Biochemist: What is the starting design, and how does it sit?

Structural biologist: It is a 63-residue minibinder against a WG repeat-containing protein from Alcaligenaceae. All structures and binding effects here are model predictions, and experiments might show something different.

Biochemist: The target sequence is: MHVKRRVIGAILLGAALGPAQALQYWPAQEQDDAPPSYDVHGHTLAVDEQGLVYVDRQDRPVLRPFIYDNGPDFFQDGLARHVENGKMGFHDEALKVVIPARYDFAFPFRDGRAKVGMDCVQYPAGEHSSVQCKSWESIDKAGRRVEGTQSQKLSD

The starting binder is: MEVYIFYKGEPLLVVEVEKDEDGKPYVKEARLYDGEPNPDIISLLDEDLLDLIEKQVELFDKR

The predicted pose of the binder on its target:
């Protein structure tokens, strides 16, 4: 009886909002009460409990960028990397997902192609790290597999 | 197999690892990630780095 009441009450009366309570705009504003600077799409950067995140005007998470050089990933060929559920994909400048997050690792686009890996592990070692994947492939900007950018030794 | 090595978050090397006759991994070649021309530079690498990579490949193979 206790358990059922608590579950029902918490769900129905829960004004507690999860991650939104711990959000700070990024980079830190020059004045504490200054409004955030939104882009033309109504997006800005913030930090929540999970790290750097693009948010809308209602402070709702829109998309989590891949982190590059302590900031959001850069755009190359109009696409930047994002992370969702531990997988990597690509988004455009309006934060629309163009290539769904399905890769364990993704390099940035270059010359209309990106190298992506599946079944990967990253091994940190101080200032070095290694990325090892069971498979690598190249994709175009539509996320379609292309040949000739990752050489695999042919077996018979 | 290709192994990518990063230094301070930047891709630095692509390393080709093969298996010896006992099935143990060894680094066969190492090249700059995006060099052009891109020669094998394994002889310039610290042996401790090569040993680390080979150990990490052993760990990867056991998963």
């Amino acid at each position: 009886m206790h358990v059922k009441r608590r579950v029902i009450g918490a769900i129905l009366l829960g004004a507690a909002l999860g991650p939104a309570q711990a959000l700070q705009y990024w980079p830190a504003q020059e004045q504490d009460d200054a409004p955030p600077s939104y882009d033309v799409h109504g997006h800005t950067l913030a930090v929540d409990e999970q790290g750097l995140v693009y948010v809308d005007r209602q402070d709702r998470p829109v998309l989590r960028p891949f982190i590059y050089d302590n900031g959001p990933d850069f755009f190359q060929d109009g696409l930047a990397r994002h992370v969702e559920n531990g997988k990597m994909g690509f988004h455009d400048e309006a934060l629309k997902v163009v290539i769904p997050a399905r890769y364990d690792f993704a390099f940035p686009f270059r010359d209309g192609r990106a190298k992506v890996g599946m079944d990967c592990v990253q091994y940190p070692a101080g200032e070095h790290s290694s990325v090892q994947c069971k498979s690598w492939e190249s994709i175009d900007k539509a996320g379609r597999r292309v040949e000739g950018t990752q050489s695999q030794k042919l077996s018979d | 197999m290709e192994v990518y090595i990063f230094y301070k978050g930047e891709p630095l090397l692509v390393v080709e690892v093969e298996k010896d006759e006992d099935g143990k991994p060894y680094v066969k070649e190492a090249r700059l990630y995006d060099g052009e021309p891109n020669p094998d530079i394994i002889s310039l690498l610290d042996e401790d780095l090569l040993d680390l990579i080979e150990k990490q490949v052993e760990l990867f193979d056991k998963r």

Structural biologist: Residues we number above 63 belong to the target. The binder's first strand pairs with the target's backbone at Ser129 and Val131, placing Tyr4 and Phe6 against target Phe107. Its helix lies along target Val121, Tyr123 and Ala125. Each set of mutations is made on the best design so far, the working design.

Biochemist: Weaker or stronger: the binder with Tyr4→Phe, Phe6→Thr, Glu16→Tyr and Asp34→Glu?

Structural biologist: Neither, by prediction, so we keep the starting design. In the first strand, Phe4 loses the hydrogen bond to target Lys115, and the small Thr6 gives up Phe105 and Val131. Both retain their backbone pairing and touch Phe107, which may explain the tolerance. Glu34 preserves the salt bridge to target Arg110.

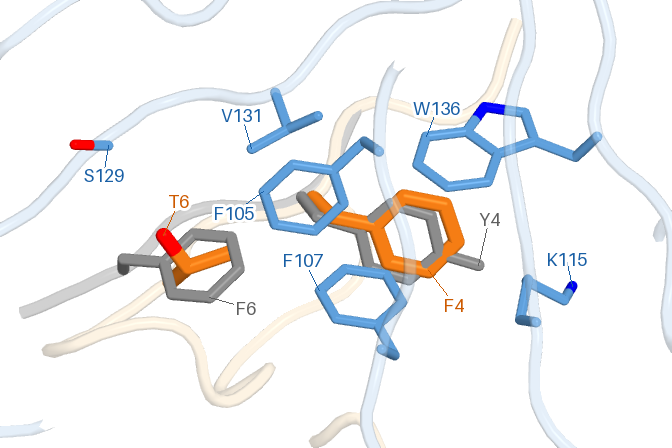
Tyr4→Phe and Phe6→Thr near Phe105, Phe107 and Val131, with old side chains gray, new ones orange and target residues blue. Throughout, dashed lines are the polar contacts of just the one model drawn; the description keeps to bonds found in a majority of the models.

Biochemist: Tell me plainly whether Val3→Ile, Arg31→Lys, Pro39→Glu and Asp48→Glu help or harm binding.

Structural biologist: They help, in the prediction, and this becomes the working design. Ile3 rests on target Gln132 as valine did, and the other three make no lasting contact with the target. Binder Asp34 gains a backbone hydrogen bond with Arg110, but the contacts don't single out a cause.

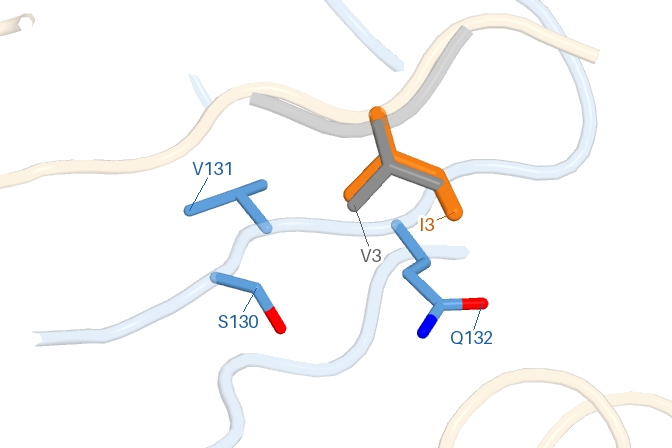
Val3→Ile beside target Ser130, Val131 and Gln132.

Biochemist: Might the variant with Tyr4→Met, Glu36→Pro and Leu59→Phe be expected to bind more poorly?

Structural biologist: Yes, much poorer binding is expected, and no reliable bound arrangement emerges. Tyr4 had lain against target Phe107, Lys115 and Trp136, and the helix's Leu59 against Tyr123. Flexible methionine may be a poor substitute for a flat ring, though the loop proline or bulkier Phe59 could also be responsible.

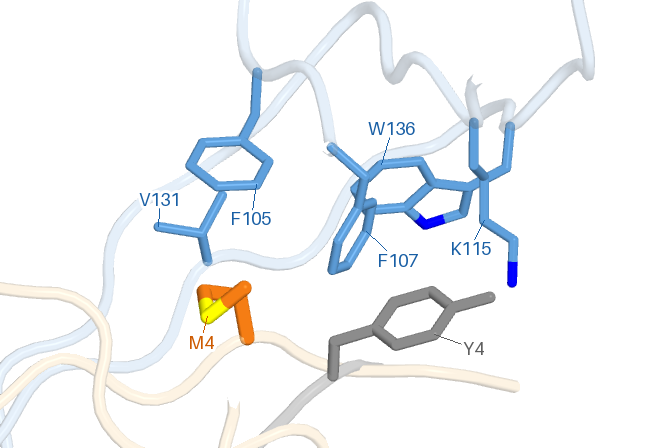
Tyr4→Met with target Phe107, Lys115 and Trp136.

Biochemist: Is binding weaker or stronger with Glu2→Lys, Phe6→Leu, Ile53→Lys and Gln56→Glu?

Structural biologist: Much weaker, as modelled. Position 2 loses its backbone hydrogen bond with target Trp136. Leu6 no longer reaches Val131, but neither did the tolerated threonine. In the helix, Lys53 and Glu56 both hydrogen-bond to target Ser130, so bringing two charges against that strand may be costly.

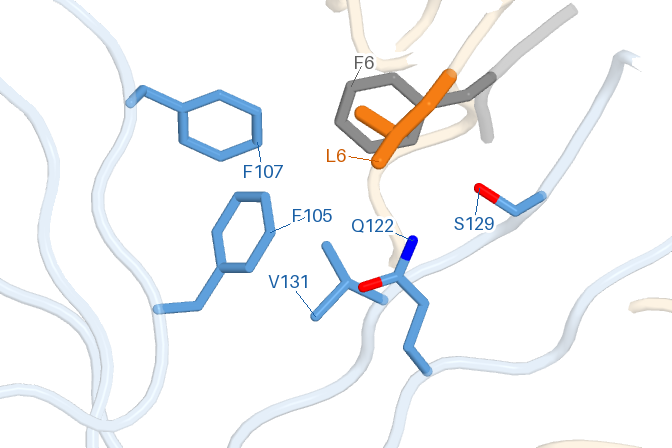
Phe6→Leu among target Phe105, Phe107 and Val131.

Biochemist: Do Met1→Leu and Arg63→His, at the chain ends, help or harm?

Structural biologist: They harm predicted binding greatly. Leu1 slips off target Gln132. Arg63 had made a salt bridge and a hydrogen bond with target Asp119, while His63 keeps only the contact with Val121. Histidine is shorter and mostly neutral, so the lost charge pair is a plausible cause.

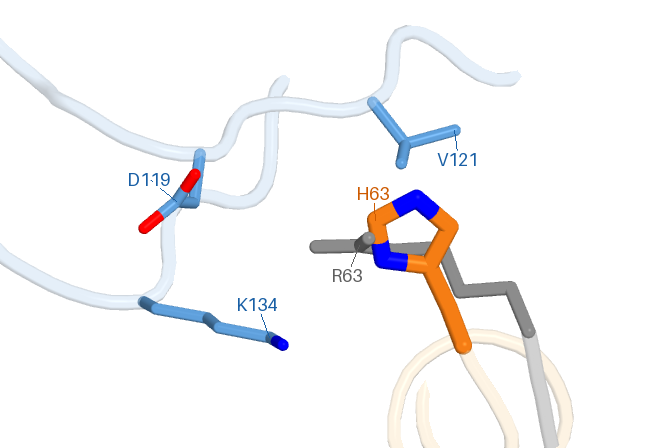
Arg63→His near target Asp119, Val121 and Lys134.

Biochemist: Should we expect poorer binding from Tyr7→Trp, Glu10→Lys and Leu52→Phe?

Structural biologist: Yes, it should be far poorer. Trp7 still covers target Glu127 and His128 but loses tyrosine's hydrogen bond to Glu127. Lys10, in the second strand, trades Tyr68 for a salt bridge with Asp69. Phe52 reaches Ala125, His128 and Ser129, so two enlarged rings now meet His128 and may crowd that area.

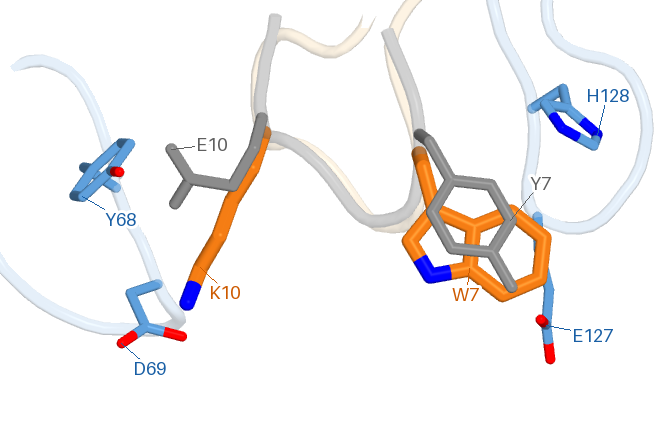
Tyr7→Trp and Glu10→Lys with target Tyr68, Asp69, Glu127 and His128.

Biochemist: Weaker or stronger with Met1→Gly, Tyr4→Phe and Gly35→Ser?

Structural biologist: Stronger, by prediction, and all three enter the working design. Gly1 only grazes target Gln132, and Ser35 has no stable contact. Phe4 gives up the hydrogen bond to Lys115 but adds side-chain packing on Val131. The binder shifts, bringing its Pro11 onto Phe107 and Leu52 onto Tyr123. Better nonpolar packing may be the reason, although Phe4 also appeared in a design that made no headway.

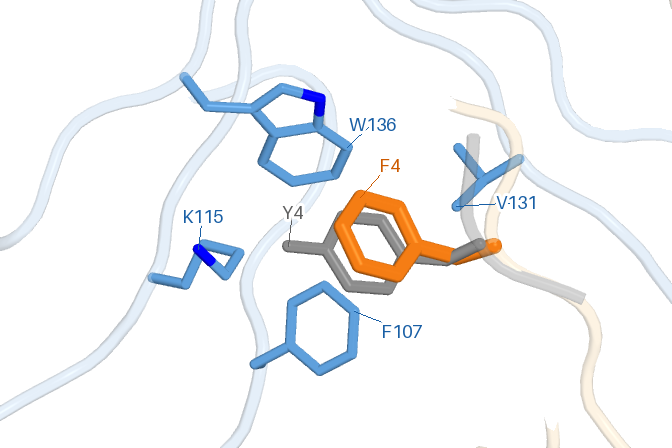
Tyr4→Phe among target Phe107, Lys115, Val131 and Trp136.

Biochemist: Plainly, do Glu10→Arg and Phe60→Asn help or harm?

Structural biologist: They are predicted to help, and both are carried forward. Arg10 stays on target Tyr68 without the former hydrogen bond, and removes a negative charge near Asp69. Asn60 keeps only Gln132 of the phenylalanine's broad contact. Meanwhile binder Gln56 settles on Val131, and Arg63 gains hydrogen bonds to Gln132 and the Asp119 backbone. Perhaps the smaller residue lets its neighbours fit better.

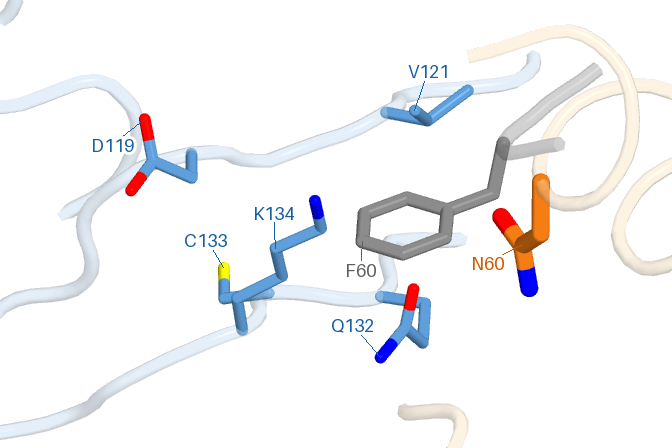
Phe60→Asn near target Val121, Gln132, Cys133 and Lys134.

Biochemist: Might Tyr7→His, Pro11→Arg and Leu52→Gly bind more poorly?

Structural biologist: Yes, far more poorly in the model, which finds no convincing placement. Three contact points change together: Tyr7 on target Glu127 and His128, Pro11 on Phe107, and Leu52 on Tyr123, Ala125, His128 and Ser130. Glycine offers no side chain to fill that space and may also loosen the helix.

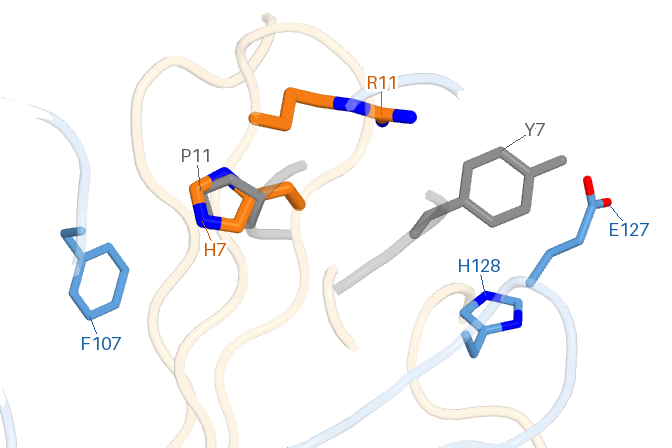
Tyr7→His and Pro11→Arg, with the variant laid onto the earlier design's pose, near target Phe107, Glu127 and His128.

Biochemist: Which way does binding go with Arg10→Lys and Gln56→Met?

Structural biologist: It is computed to be much weaker, even though Lys10 adds a salt bridge to target Asp69. Gln56 had hydrogen-bonded to Ser130 and the backbones of Val121 and Val131. Methionine packs in the same area but lacks the amide, which may leave those polar groups without partners.

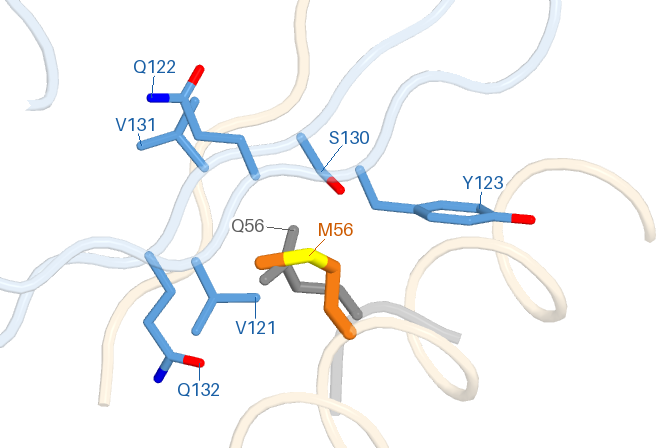
Gln56→Met with target Val121, Tyr123, Ser130 and Val131.

Biochemist: Help or harm: Glu48→Ser, Leu49→Ser and Leu52→His?

Structural biologist: Harm, and the predicted loss is large. Glu48 and Leu49 had only brushed target His128, but Leu52 was well seated between Tyr123 and His128. None of the replacements holds a contact. This stretch of helix probably needs a nonpolar anchor, and the serines may destabilize it too.

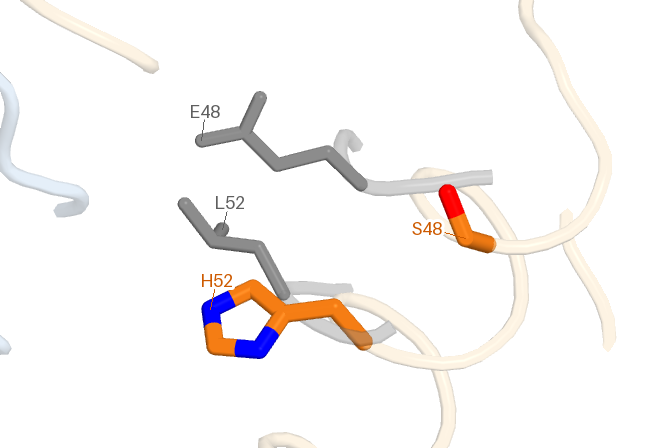
Leu52→His and Glu48→Ser, with the old binder laid onto the new pose and no target residue close enough to draw.

Biochemist: Would you expect Tyr7→His, Gln56→Met and Asn60→Tyr to bind less well?

Structural biologist: Yes, I'd expect much poorer binding. His7 preserves the hydrogen bond to target Glu127, and Tyr60 touches just Gln132, as asparagine did. Met56 makes a backbone hydrogen bond with Gln132 but again loses glutamine's network, and binder Arg63 loses its own bond to Gln132. That points toward position 56 without isolating it.

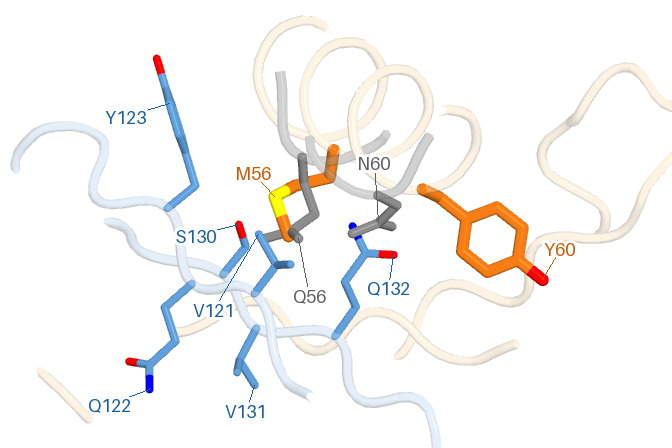
Gln56→Met and Asn60→Tyr near target Tyr123, Ser130, Val131 and Gln132.

Biochemist: Weaker or stronger: Glu2→Lys, Tyr33→Ile, Leu52→Glu and Gln56→Val?

Structural biologist: Far weaker, the model says. Lys2 remains peripheral. In the binder's loop, Ile33 leaves target Phe107 for Leu154, and neighbouring Asp34 loses its salt bridge to Arg110. Charged Glu52 scarcely reaches Ala125, and Val56 retains only packing on Ser130. Both loop and helix appear to lose their hold.

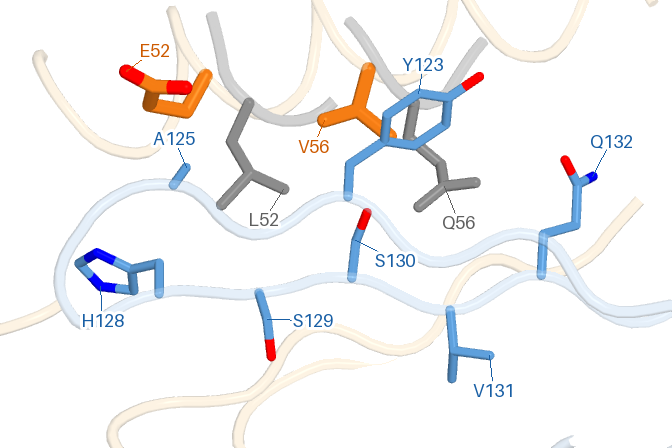
Gln56→Val and Leu52→Glu with target Tyr123, Ala125, His128 and Ser130.

Biochemist: Tell me whether Tyr7→Phe, Arg10→Lys, Tyr33→Leu and Leu59→Thr help or harm.

Structural biologist: They harm predicted binding badly. Phe7 lacks the hydroxyl that bonded to target Glu127, and Thr59 moves from Tyr123 to Val121. Leu33 abandons Phe107 as isoleucine did, and the Arg110 salt bridge goes again. Lys10 pairs with Asp69 once more, but that evidently cannot offset the rest.

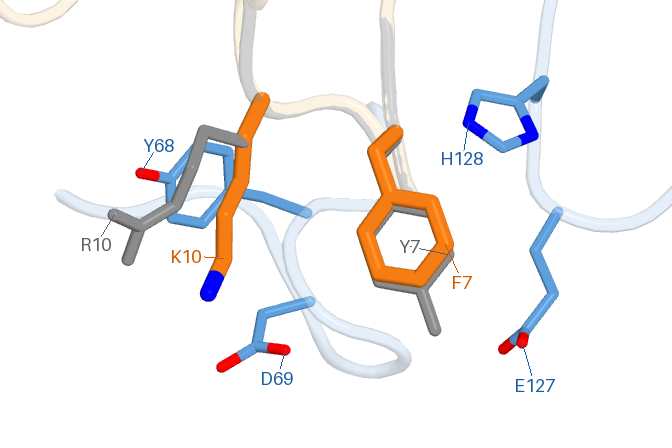
Tyr7→Phe and Arg10→Lys beside target Tyr68, Asp69, Glu127 and His128.

Biochemist: Might Arg10→Trp, Tyr33→Met and Gln56→Ser give poorer binding?

Structural biologist: Yes, a large drop is expected. Trp10 still lies on target Tyr68, without the positive charge, and Met33 keeps contact with Phe107. Ser56 hydrogen-bonds to Ser130 but seems too short to bridge the Val121 and Val131 backbones, so polarity alone may not be enough there.

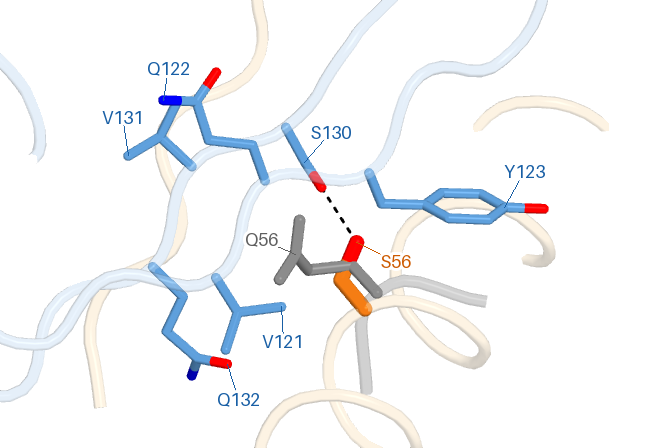
Gln56→Ser near target Val121, Ser130 and Val131.

Biochemist: And is it weaker or stronger with Leu12→Trp, Leu52→Ile and Gln56→Val?

Structural biologist: Much weaker, by prediction. Trp12 gains packing on target His128, while Ile52 loses both His128 and Ala125. Val56 packs widely along the strands but makes none of glutamine's hydrogen bonds. Both helix replacements branch close to the backbone, which helices tend to disfavor.

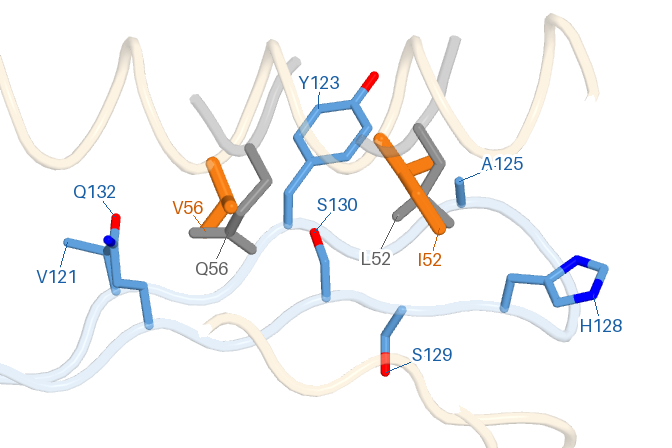
Gln56→Val and Leu52→Ile among target Val121, Tyr123, Ala125, His128 and Ser130.

Biochemist: Which design comes out best overall?

Structural biologist: The working design that took on Glu10→Arg and Phe60→Asn. It also carries Met1→Gly, Val3→Ile, Tyr4→Phe, Arg31→Lys, Gly35→Ser, Pro39→Glu and Asp48→Glu. It is predicted to bind far better than the start, with a confidently modelled interface.

Its sequence is: GEIFIFYKGRPLLVVEVEKDEDGKPYVKEAKLYDSEPNEDIISLLDEELLDLIEKQVELNDKR

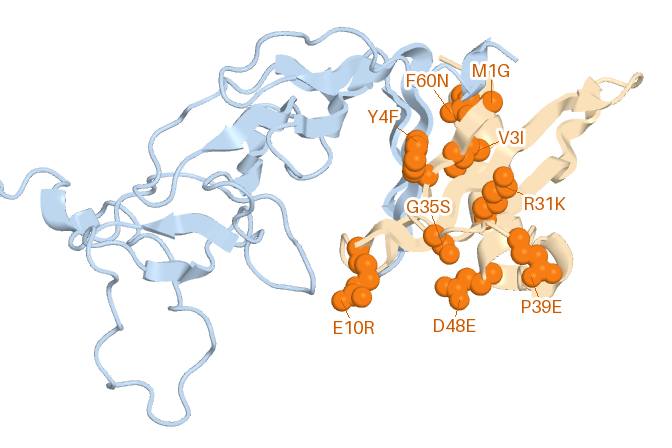
The final complex, with the target pale blue, the binder pale orange and side chains that differ from the start as orange spheres.

Biochemist: So what does this target want from a binder?

Structural biologist: The predictions favor a first strand paired with target Ser129 and Val131, with an aromatic ring at binder position 4 against Phe107 and Trp136. Phe6 packs alongside, though threonine is tolerated in one combination. Around that core they favor Tyr7 bonding to Glu127, Arg10 on Tyr68, Pro11 and Tyr33 on Phe107, and Asp34 paired with Arg110.

On the helix, they favor leucines at 52 and 59 against target Tyr123, a modest polar residue at 60, and Arg63 just beyond, reaching Asp119. Position 56 appears to need glutamine's length and neutral amide to link the target's strands.

Because the mutations come in groups, individual preferences remain inferences. Still, every design that replaces Tyr7, Tyr33, Leu52 or Gln56 is predicted to bind far worse. Avoid trading those for extra packing, or counting on a lysine salt bridge to target Asp69 to make up for contacts lost elsewhere.